# A helical minibinder on a DUF1579 domain

The binder covers a patch of strands and connecting loops on a DUF1579 domain-containing protein, where aromatic rings lie among charged side chains and exposed backbone. The binder's first and third helices supply most of the contacts.

Target sequence: MLTPMTADPRTMLADLFVADGPRPEFAEPFQVFAPLIGSWDLDVRWYDEAGAVVRQTEGEWHFGWALDGRAVADIWITPSRARRPVDGDGEWGLSIRLYDPELGGFRSTWMGPKHAFVMTFIGRSGEDWITLEAREPTAHRTRWMFTGITPTGFHWRNEDESADGTITLRQTFTAIRRQPQS

Starting binder, 67 residues: SDDDALLSFALRQYRRNQMFMLRALADDDFVDAYENGEETEEVEEYRRAEALQEELWSQIMKLIARQ

Predicted structure:
Amino acid sequence: MLTPMTADPRTMLADLFVADGPRPEFAEPFQVFAPLIGSWDLDVRWYDEAGAVVRQTEGEWHFGWALDGRAVADIWITPSRARRPVDGDGEWGLSIRLYDPELGGFRSTWMGPKHAFVMTFIGRSGEDWITLEAREPTAHRTRWMFTGITPTGFHWRNEDESADGTITLRQTFTAIRRQPQS
Amino acid sequence: SDDDALLSFALRQYRRNQMFMLRALADDDFVDAYENGEETEEVEEYRRAEALQEELWSQIMKLIARQ
């Protein structure tokens, strides 16, 4: 049965993009992402090369099943929409995560419109962690990591590795699951 | 702003240098020389590009952190 309300192009794209859950063949591979589904409030911090916090903002991150259950997608926003001045700038980003059975892991792409920045990663995971390694052959070495994933919280970090093996912490998130406003 | 202009410039330089590096990696003879540790002019130029890419990325990250 088709509904007449699906004629709106904005509604149609959203309806096609969003899925209720993973397809059966992807349920096990995406197990680590299941507790991430939903909305999160973030404490976002940026670091200088000495490891000191140089900026802190509030953010939000929204994970969902996508593409008829074939992918996990997420939208990252900073500062949080509720805290931004009406005429202030914000940064939005989209990631889409695919399972690749030949790798036994994930292919993940970050798309950031503010700077037209696209990065691709190879992902590995365990029970409560995900590690993404940048796979740009001409790019620096970047690692993005989710740790301590529970239904109510997780941590995230962005590290760069220099040619001599020195690790520089660039950014962290502390995530708390967004509570319903009732 | 001055930081927005600096970031735009750094991103342009990063992308130009990335294109140079990608073109070099499309040459199988170069890749063989590079992986074997040969000390050709082409390999040395590529190593300078790698160092530049790391510097540009660090600059980009610092500028983003200041926003």
């Amino acid at each position: 049965m088709l509904t007449p309300m699906t004629a709106d192009p904005r509604t149609m794209l959203a309806d096609l993009f969003v899925a209720d859950g993973p397809r059966p063949e992807f349920a096990e591979p995406f197990q680590v992402f299941a507790p991430l589904i939903g909305s999160w409030d973030l404490d976002v911090r940026w670091y200088d090369e000495a490891g000191a916090v140089v900026r802190q903002t509030e953010g939000e991150w929204h994970f969902g099943w996508a593409l008829d259950g074939r992918a996990v997608a997420d939208i990252w926003i900073t500062p949080s929409r509720a805290r931004r001045p009406v005429d202030g700038d914000g940064e939005w980003g989209l990631s889409i995560r695919l399972y690749d059975p030949e790798l036994g892991g994930f292919r993940s792409t970050w798309m950031g419109p503010k700077h037209a920045f696209v990065m691709t990663f190879i992902g590995r995971s365990g029970e409560d962690w995900i590690t993404l390694e940048a796979r740009e052959p001409t790019a620096h070495r970047t690692r993005w990591m989710f740790t301590g994933i529970t239904p109510t919280g997780f941590h995230w970090r962005n590290e760069d590795e220099s040619a001599d093996g020195t690790i520089t912490l660039r950014q962290t998130f502390t995530a708390i699951r967004r509570q319903p406003q009732s | 702003s001055d930081d927005d202009a600096l970031l735009s410039f750094a991103l342009r330089q990063y992308r130009r240098n990335q294109m140079f590096m990608l073109r070099a990696l499309a040459d199988d003879d170069f890749v063989d020389a590079y992986e074997n540790g040969e000390e050709t002019e082409e390999v040395e130029e590529y190593r300078r590009a790698e160092a530049l890419q790391e510097e540009l990325w660090s600059q980009i990250m610092k500028l983003i952190a200041r926003q």

Every structure and outcome here is computed, and none is measured in an assay. Each step mutates the parent, the best binder so far, and is compared with it.

## The strand face and the His115 loop

The first step is Trp57→His. The tryptophan, on helix 3, packs against target Phe117, Met119 and His140 and hydrogen-bonds to His140 and Asp160. The mutation does essentially nothing to predicted binding, and the parent stays. Histidine keeps the His140 packing and the Asp160 bond, while small contacts appear elsewhere, so the larger ring seems dispensable.

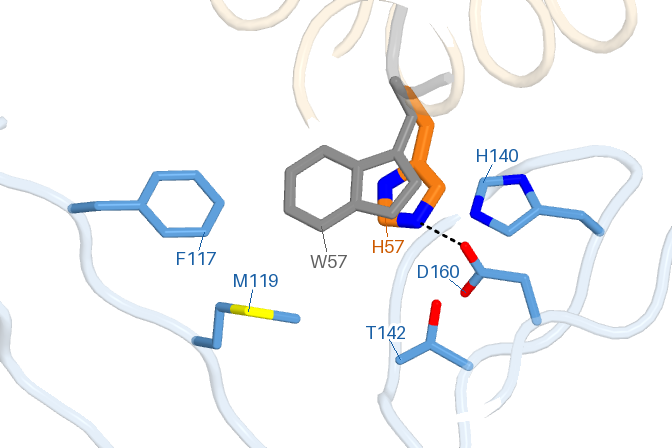
Trp57→His beside target Phe117, Met119, His140 and Asp160, with the old side chain gray, the new one orange and target residues blue. Here and below, any dashes link polar atoms that lie close in one sampled model; the text follows the consensus of the predictions, so the two can differ.

Arg15→Glu changes a helix 1 residue that hydrogen-bonds to the backbone of target His115 and Ala116. Predicted affinity declines. Glutamate only grazes target Ala116 and Phe117, probably because a carboxylate cannot donate hydrogen bonds to backbone carbonyls.

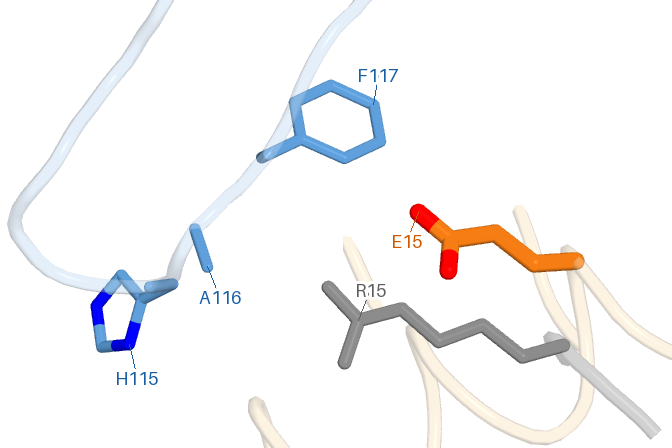
Arg15→Glu beside target His115, Ala116 and Phe117.

Gln67→Asn shortens the binder's terminal residue, which hydrogen-bonds to target Lys114. The complex is expected to form as readily as before, and the mutation is not kept. Asparagine loses the bond and merely brushes target Arg55 and Lys114, suggesting that the bond contributes little.

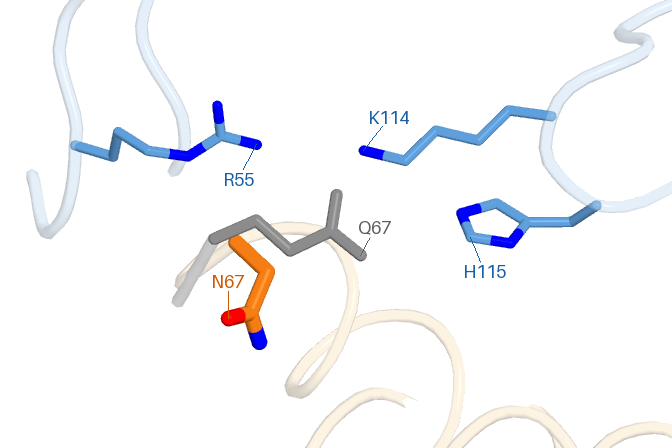
Gln67→Asn beside target Arg55, Lys114 and His115.

Ser58→Ala/Ala65→Arg alters helix 3. The serine hydrogen-bonds to target Glu49, while the alanine rests on target Trp46 and bonds through its backbone to Arg55. The pair reduces modelled binding. Ala58 has no hydroxyl to offer. Arg65 adds packing, a bond to the backbone of target Tyr47 and a salt bridge to Glu49, but approaches the like-charged Arg170, and binder Lys62 loses its own bridge to Glu49. Either mutation could be responsible.

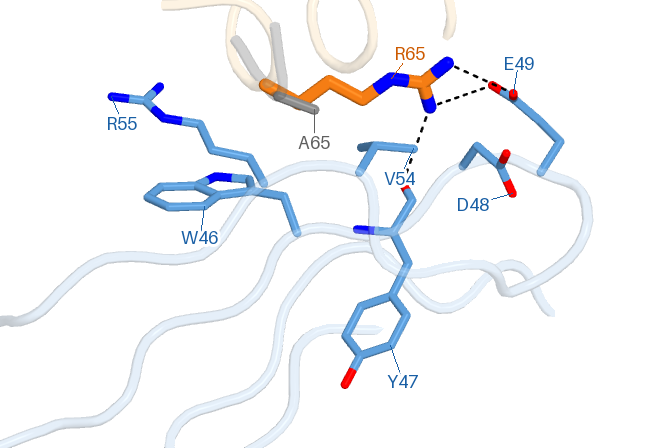
Ala65→Arg beside target Trp46, Tyr47, Asp48, Glu49 and Val54.

Leu11→His/Gln18→Glu changes a helix 1 leucine lying against target His115 and Phe117, and a glutamine bonded to target Thr138. Computed affinity falls below the parent's. His11 shifts toward target Ala116 and Phe117, Glu18 sits near target Glu136, and binder Arg15 loses its bond to the His115 backbone. Charge repulsion and poorer anchoring at the loop are both plausible causes.

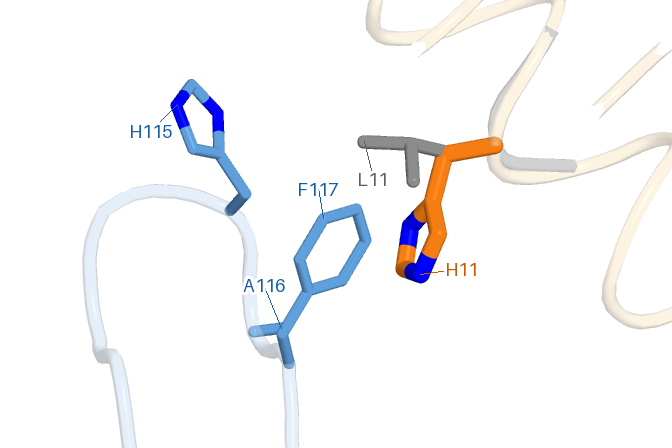
Leu11→His beside target His115, Ala116 and Phe117.

## The charged surface along helix 3

Trp57→His/Lys62→Arg revisits the tryptophan on target Phe117, Met119, His140 and Asp160, together with a lysine salt-bridged to target Glu49. The complex is predicted to form more readily, and this variant becomes the parent. His57 holds target His140 and Asp160, and Arg62 preserves the bridge. Binder Glu50 now lies against target Thr138 and pairs backbone to backbone with Ala139, while binder Ser58 releases Glu49. Since His57 alone is neutral, the gain presumably comes from arginine's broader charged group or from the combination.

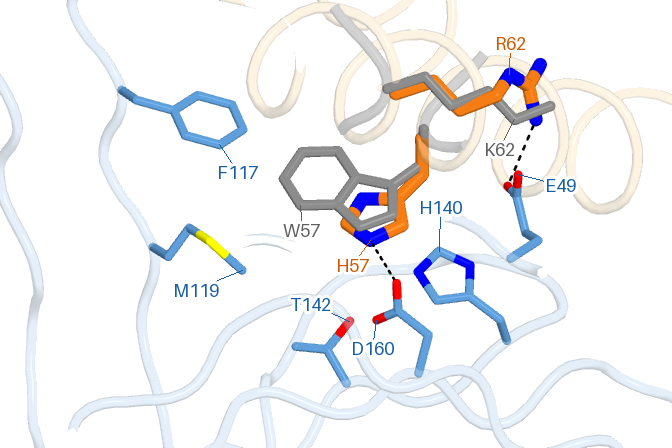
Trp57→His/Lys62→Arg with target Glu49, Phe117, Met119, His140 and Asp160.

Ser58→Asp replaces a serine that now hydrogen-bonds to target Arg170. The mutation weakens predicted binding. Aspartate forms a salt bridge with Arg170, but binder Glu50 and Glu54 lose their contacts with target Ala139, and Glu50 also leaves Thr138. The new bridge may come at the expense of the helix's seating.

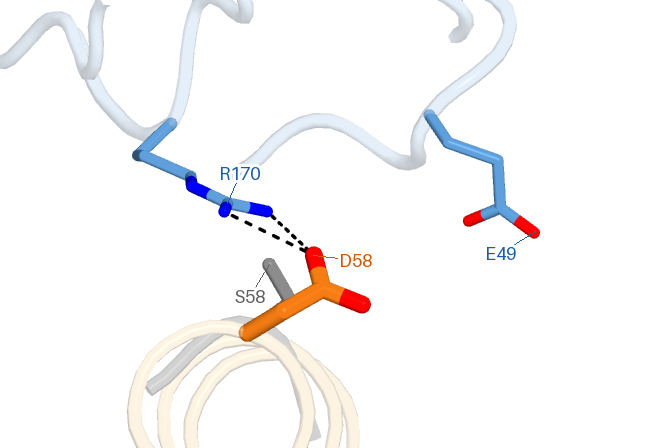
Ser58→Asp beside target Glu49 and Arg170.

## The Glu136 loop and the Arg55 strand

Tyr14→His/Gln18→Asn changes two helix 1 residues facing target Glu136. The tyrosine skims it, and the glutamine hydrogen-bonds to it in this parent. Modelled affinity drops. His14 remains a marginal contact, Asn18 settles on target Pro137 without the bond, and binder Glu50 again leaves the loop. The shorter amide may lack reach, though neither mutation is tested alone.

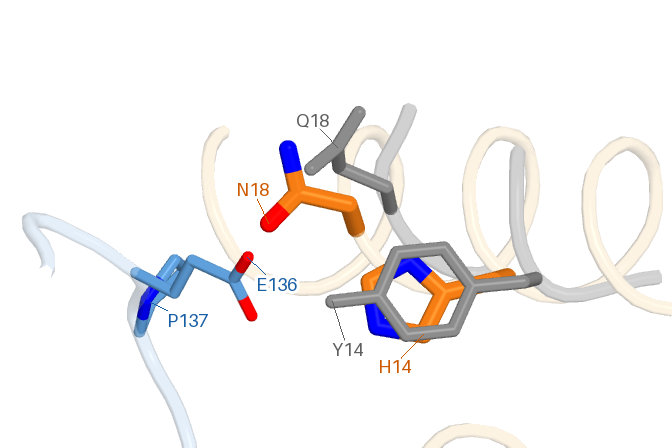
Tyr14→His/Gln18→Asn beside target Glu136 and Pro137.

Ile64→Lys, near the end of helix 3, changes a residue whose backbone bonds to target Arg55. The complex is expected to form less readily. Lysine keeps that bond, but binder Ala65 loses its own bond to Arg55 and binder Glu50 slips off the loop. A positive charge may be unwelcome near the arginine, although the contacts show no direct repulsion.

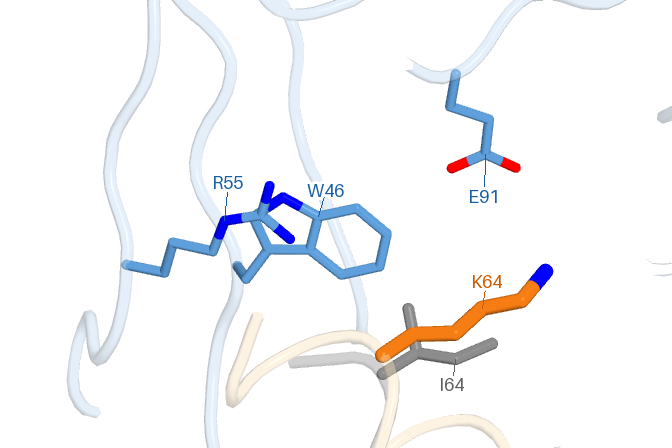
Ile64→Lys beside target Trp46, Arg55 and Glu91.

Glu54→Asn/Ala65→Gly alters a glutamate that touches target Ala139, His140 and Ser162 and bonds to the Ala163 backbone, along with the alanine on target Trp46. The pair sharply reduces predicted binding. Asn54 bonds to target Ala139 and His140 but gives up Ser162 and Ala163, Gly65 hardly reaches Trp46, and binder Glu50 loses its loop contacts. Lost packing and glycine's poor helix propensity may both contribute.

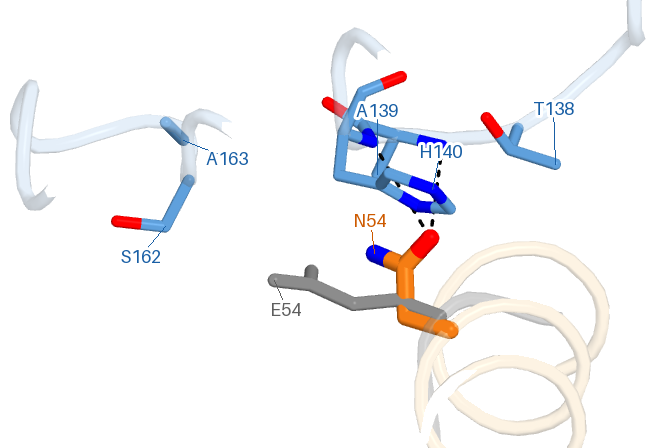
Glu54→Asn beside target Ala139, His140, Ser162 and Ala163.

Glu50→Tyr/Ser58→Asp changes the glutamate seated on target Thr138 and Ala139 and the serine bonded to target Arg170. Computed affinity declines steeply. Tyr50 still packs there and bonds to the Ala139 backbone, but the backbone-to-backbone pairing is gone. Asp58 bridges to Arg170 while lying near the like-charged target Glu49. Aspartate is already unfavorable alone, and tyrosine probably adds to the cost.

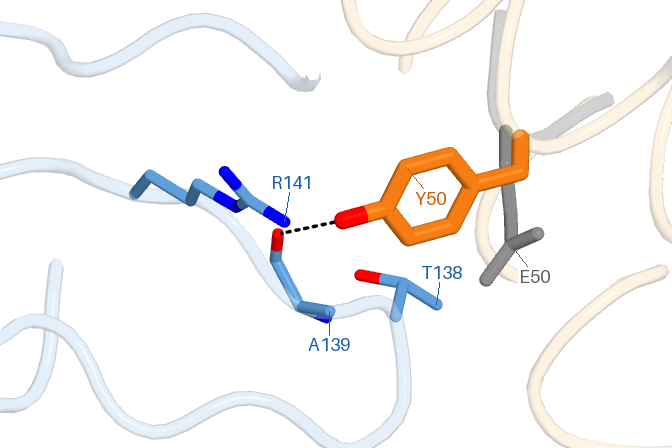
Glu50→Tyr beside target Thr138, Ala139 and Arg141.

## Helix 1 and the loops around Pro137 and His115

Met21→Glu replaces a methionine packed against target Pro137. The complex is predicted to form far less readily. The variant cannot be placed reliably on the target, so its contacts are unknown. A carboxylate would plausibly be a poor partner for the nonpolar proline ring, especially next to target Glu136.

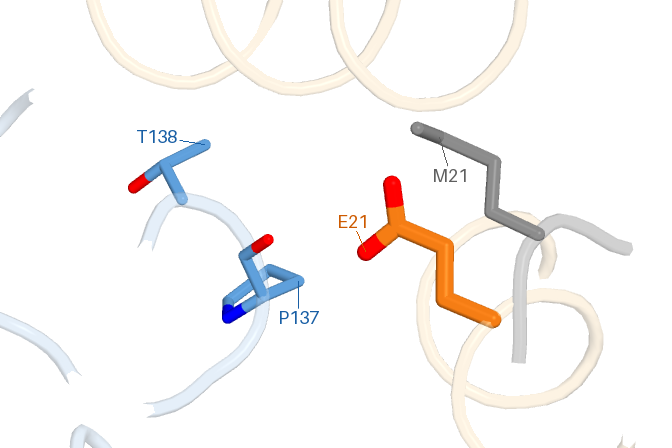
Met21→Glu beside target Pro137 and Thr138.

Arg15→Lys changes the arginine that, in this parent, bonds to the backbone of target His115. The mutation improves predicted binding and is carried forward. Lysine bonds to the backbone of both His115 and Ala116. Binder Tyr14 gains packing on target Phe117 and binder Leu25 on Pro137, although binder Ala65 loses its bond to target Arg55. Considering the glutamate result too, this site appears to favor a positive donor, with the compact ammonium group fitting better.

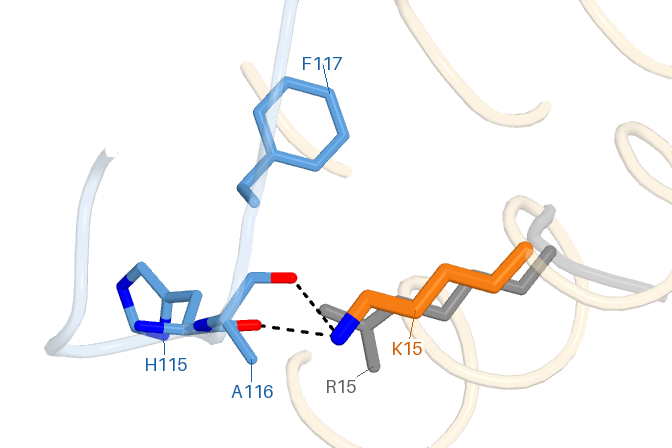
Arg15→Lys beside target His115, Ala116 and Phe117.

Tyr46→Phe/Gln53→Leu changes two helix 3 residues, a tyrosine in glancing contact with target Pro137 and a glutamine against target Thr138. Modelled affinity falls far below the parent's. Phe46 has no lasting contact and Leu53 stays on Thr138, while binder Glu50 and Glu54 lose backbone bonds to the loop. Removing two polar groups may disturb the helix's position, but the local contacts do little to explain so large a loss.

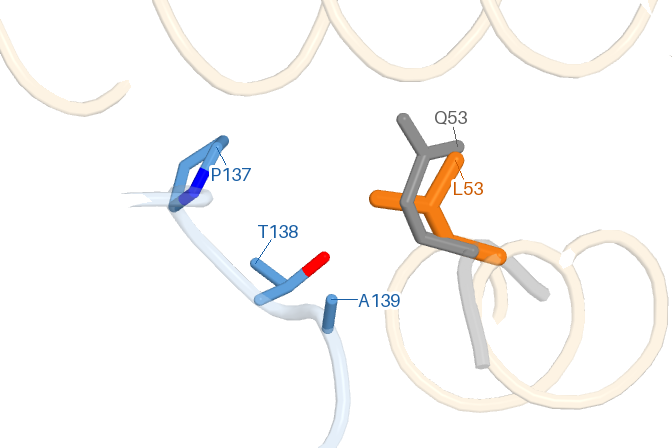
Gln53→Leu beside target Pro137, Thr138 and Ala139.

Gln18→Leu/Gln67→Arg replaces the glutamine bonded to target Glu136 and the terminal one, now only brushing target Arg55 and Lys114. The complex is expected to form much less readily. Leu18 trades the bond for packing on target Pro137, Arg67 bonds through its backbone to Arg55, and binder Glu54 releases target Ala163. Binder Tyr14 picks up a bond to Glu136, apparently without compensating. The loss of the amide at 18 and a new cation near basic target residues are both possible causes.

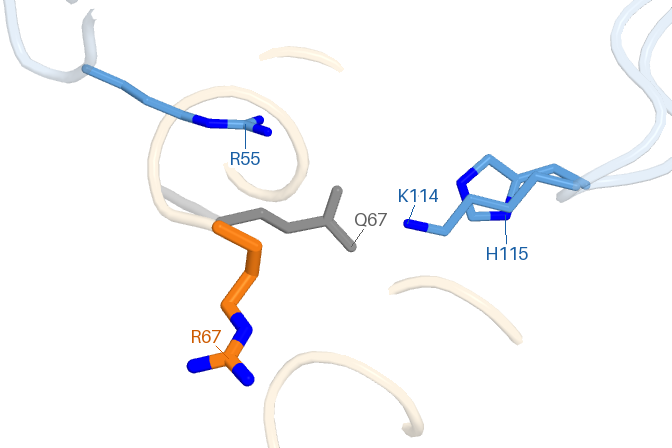
Gln67→Arg beside target Arg55, Lys114 and His115.

Asn17→Asp changes a helix 1 residue with no persistent target contact. The mutation greatly reduces predicted binding. Aspartate makes no stable contact either, yet binder Leu25 leaves target Pro137, and binder Glu50 and Glu54 lose backbone bonds to the loop. No direct interaction explains this, so the charge may act indirectly.

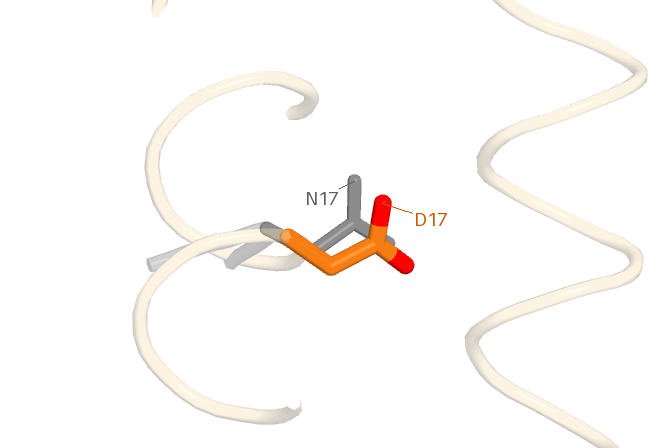
Asn17→Asp, with no target residue close enough to be drawn.

## The interface as a whole

The best design carries Arg15→Lys/Trp57→His/Lys62→Arg. Its interface is modelled with confidence, and it is predicted to bind far better than the starting binder.

Final binder: SDDDALLSFALRQYKRNQMFMLRALADDDFVDAYENGEETEEVEEYRRAEALQEELHSQIMRLIARQ

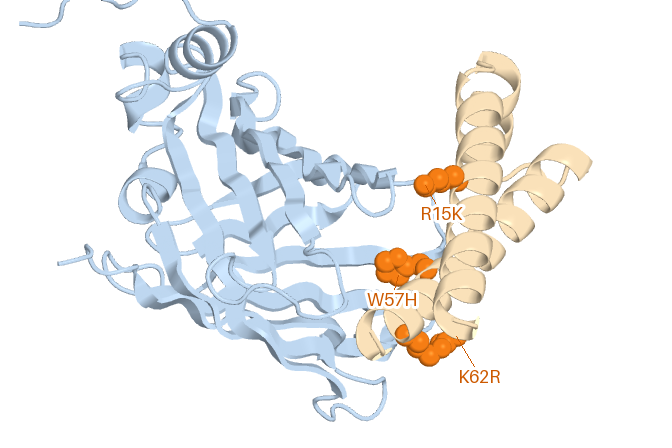
The final complex, with the target pale blue, the binder pale orange and side chains that differ from the start shown as orange spheres.

On helix 1, the predictions favor lysine at 15 for the backbone of target His115 and Ala116, and nonpolar side chains at 21, 22 and 25 around target Pro137. They also support keeping Leu11, Tyr14 and Gln18 against target His115, Phe117 and Glu136 respectively, though these are only mutated in pairs.

On helix 3, the favored arrangement seats Glu50, Gln53 and Glu54 against target Thr138 to His140, and losses there accompany many of the declines. Binder His57 meets target His140 and Asp160, Ser58 and Met61 meet target Arg170, and Arg62 bridges to target Glu49. Ile64 and a small Ala65 finish the helix beside target Arg55 and Trp46.

The predictions argue against acidic residues at binder positions 15, 17, 21 and 58, and against lysine at 64. They also disfavor gaining a salt bridge at the cost of the helix's fit along the target's Thr138 loop.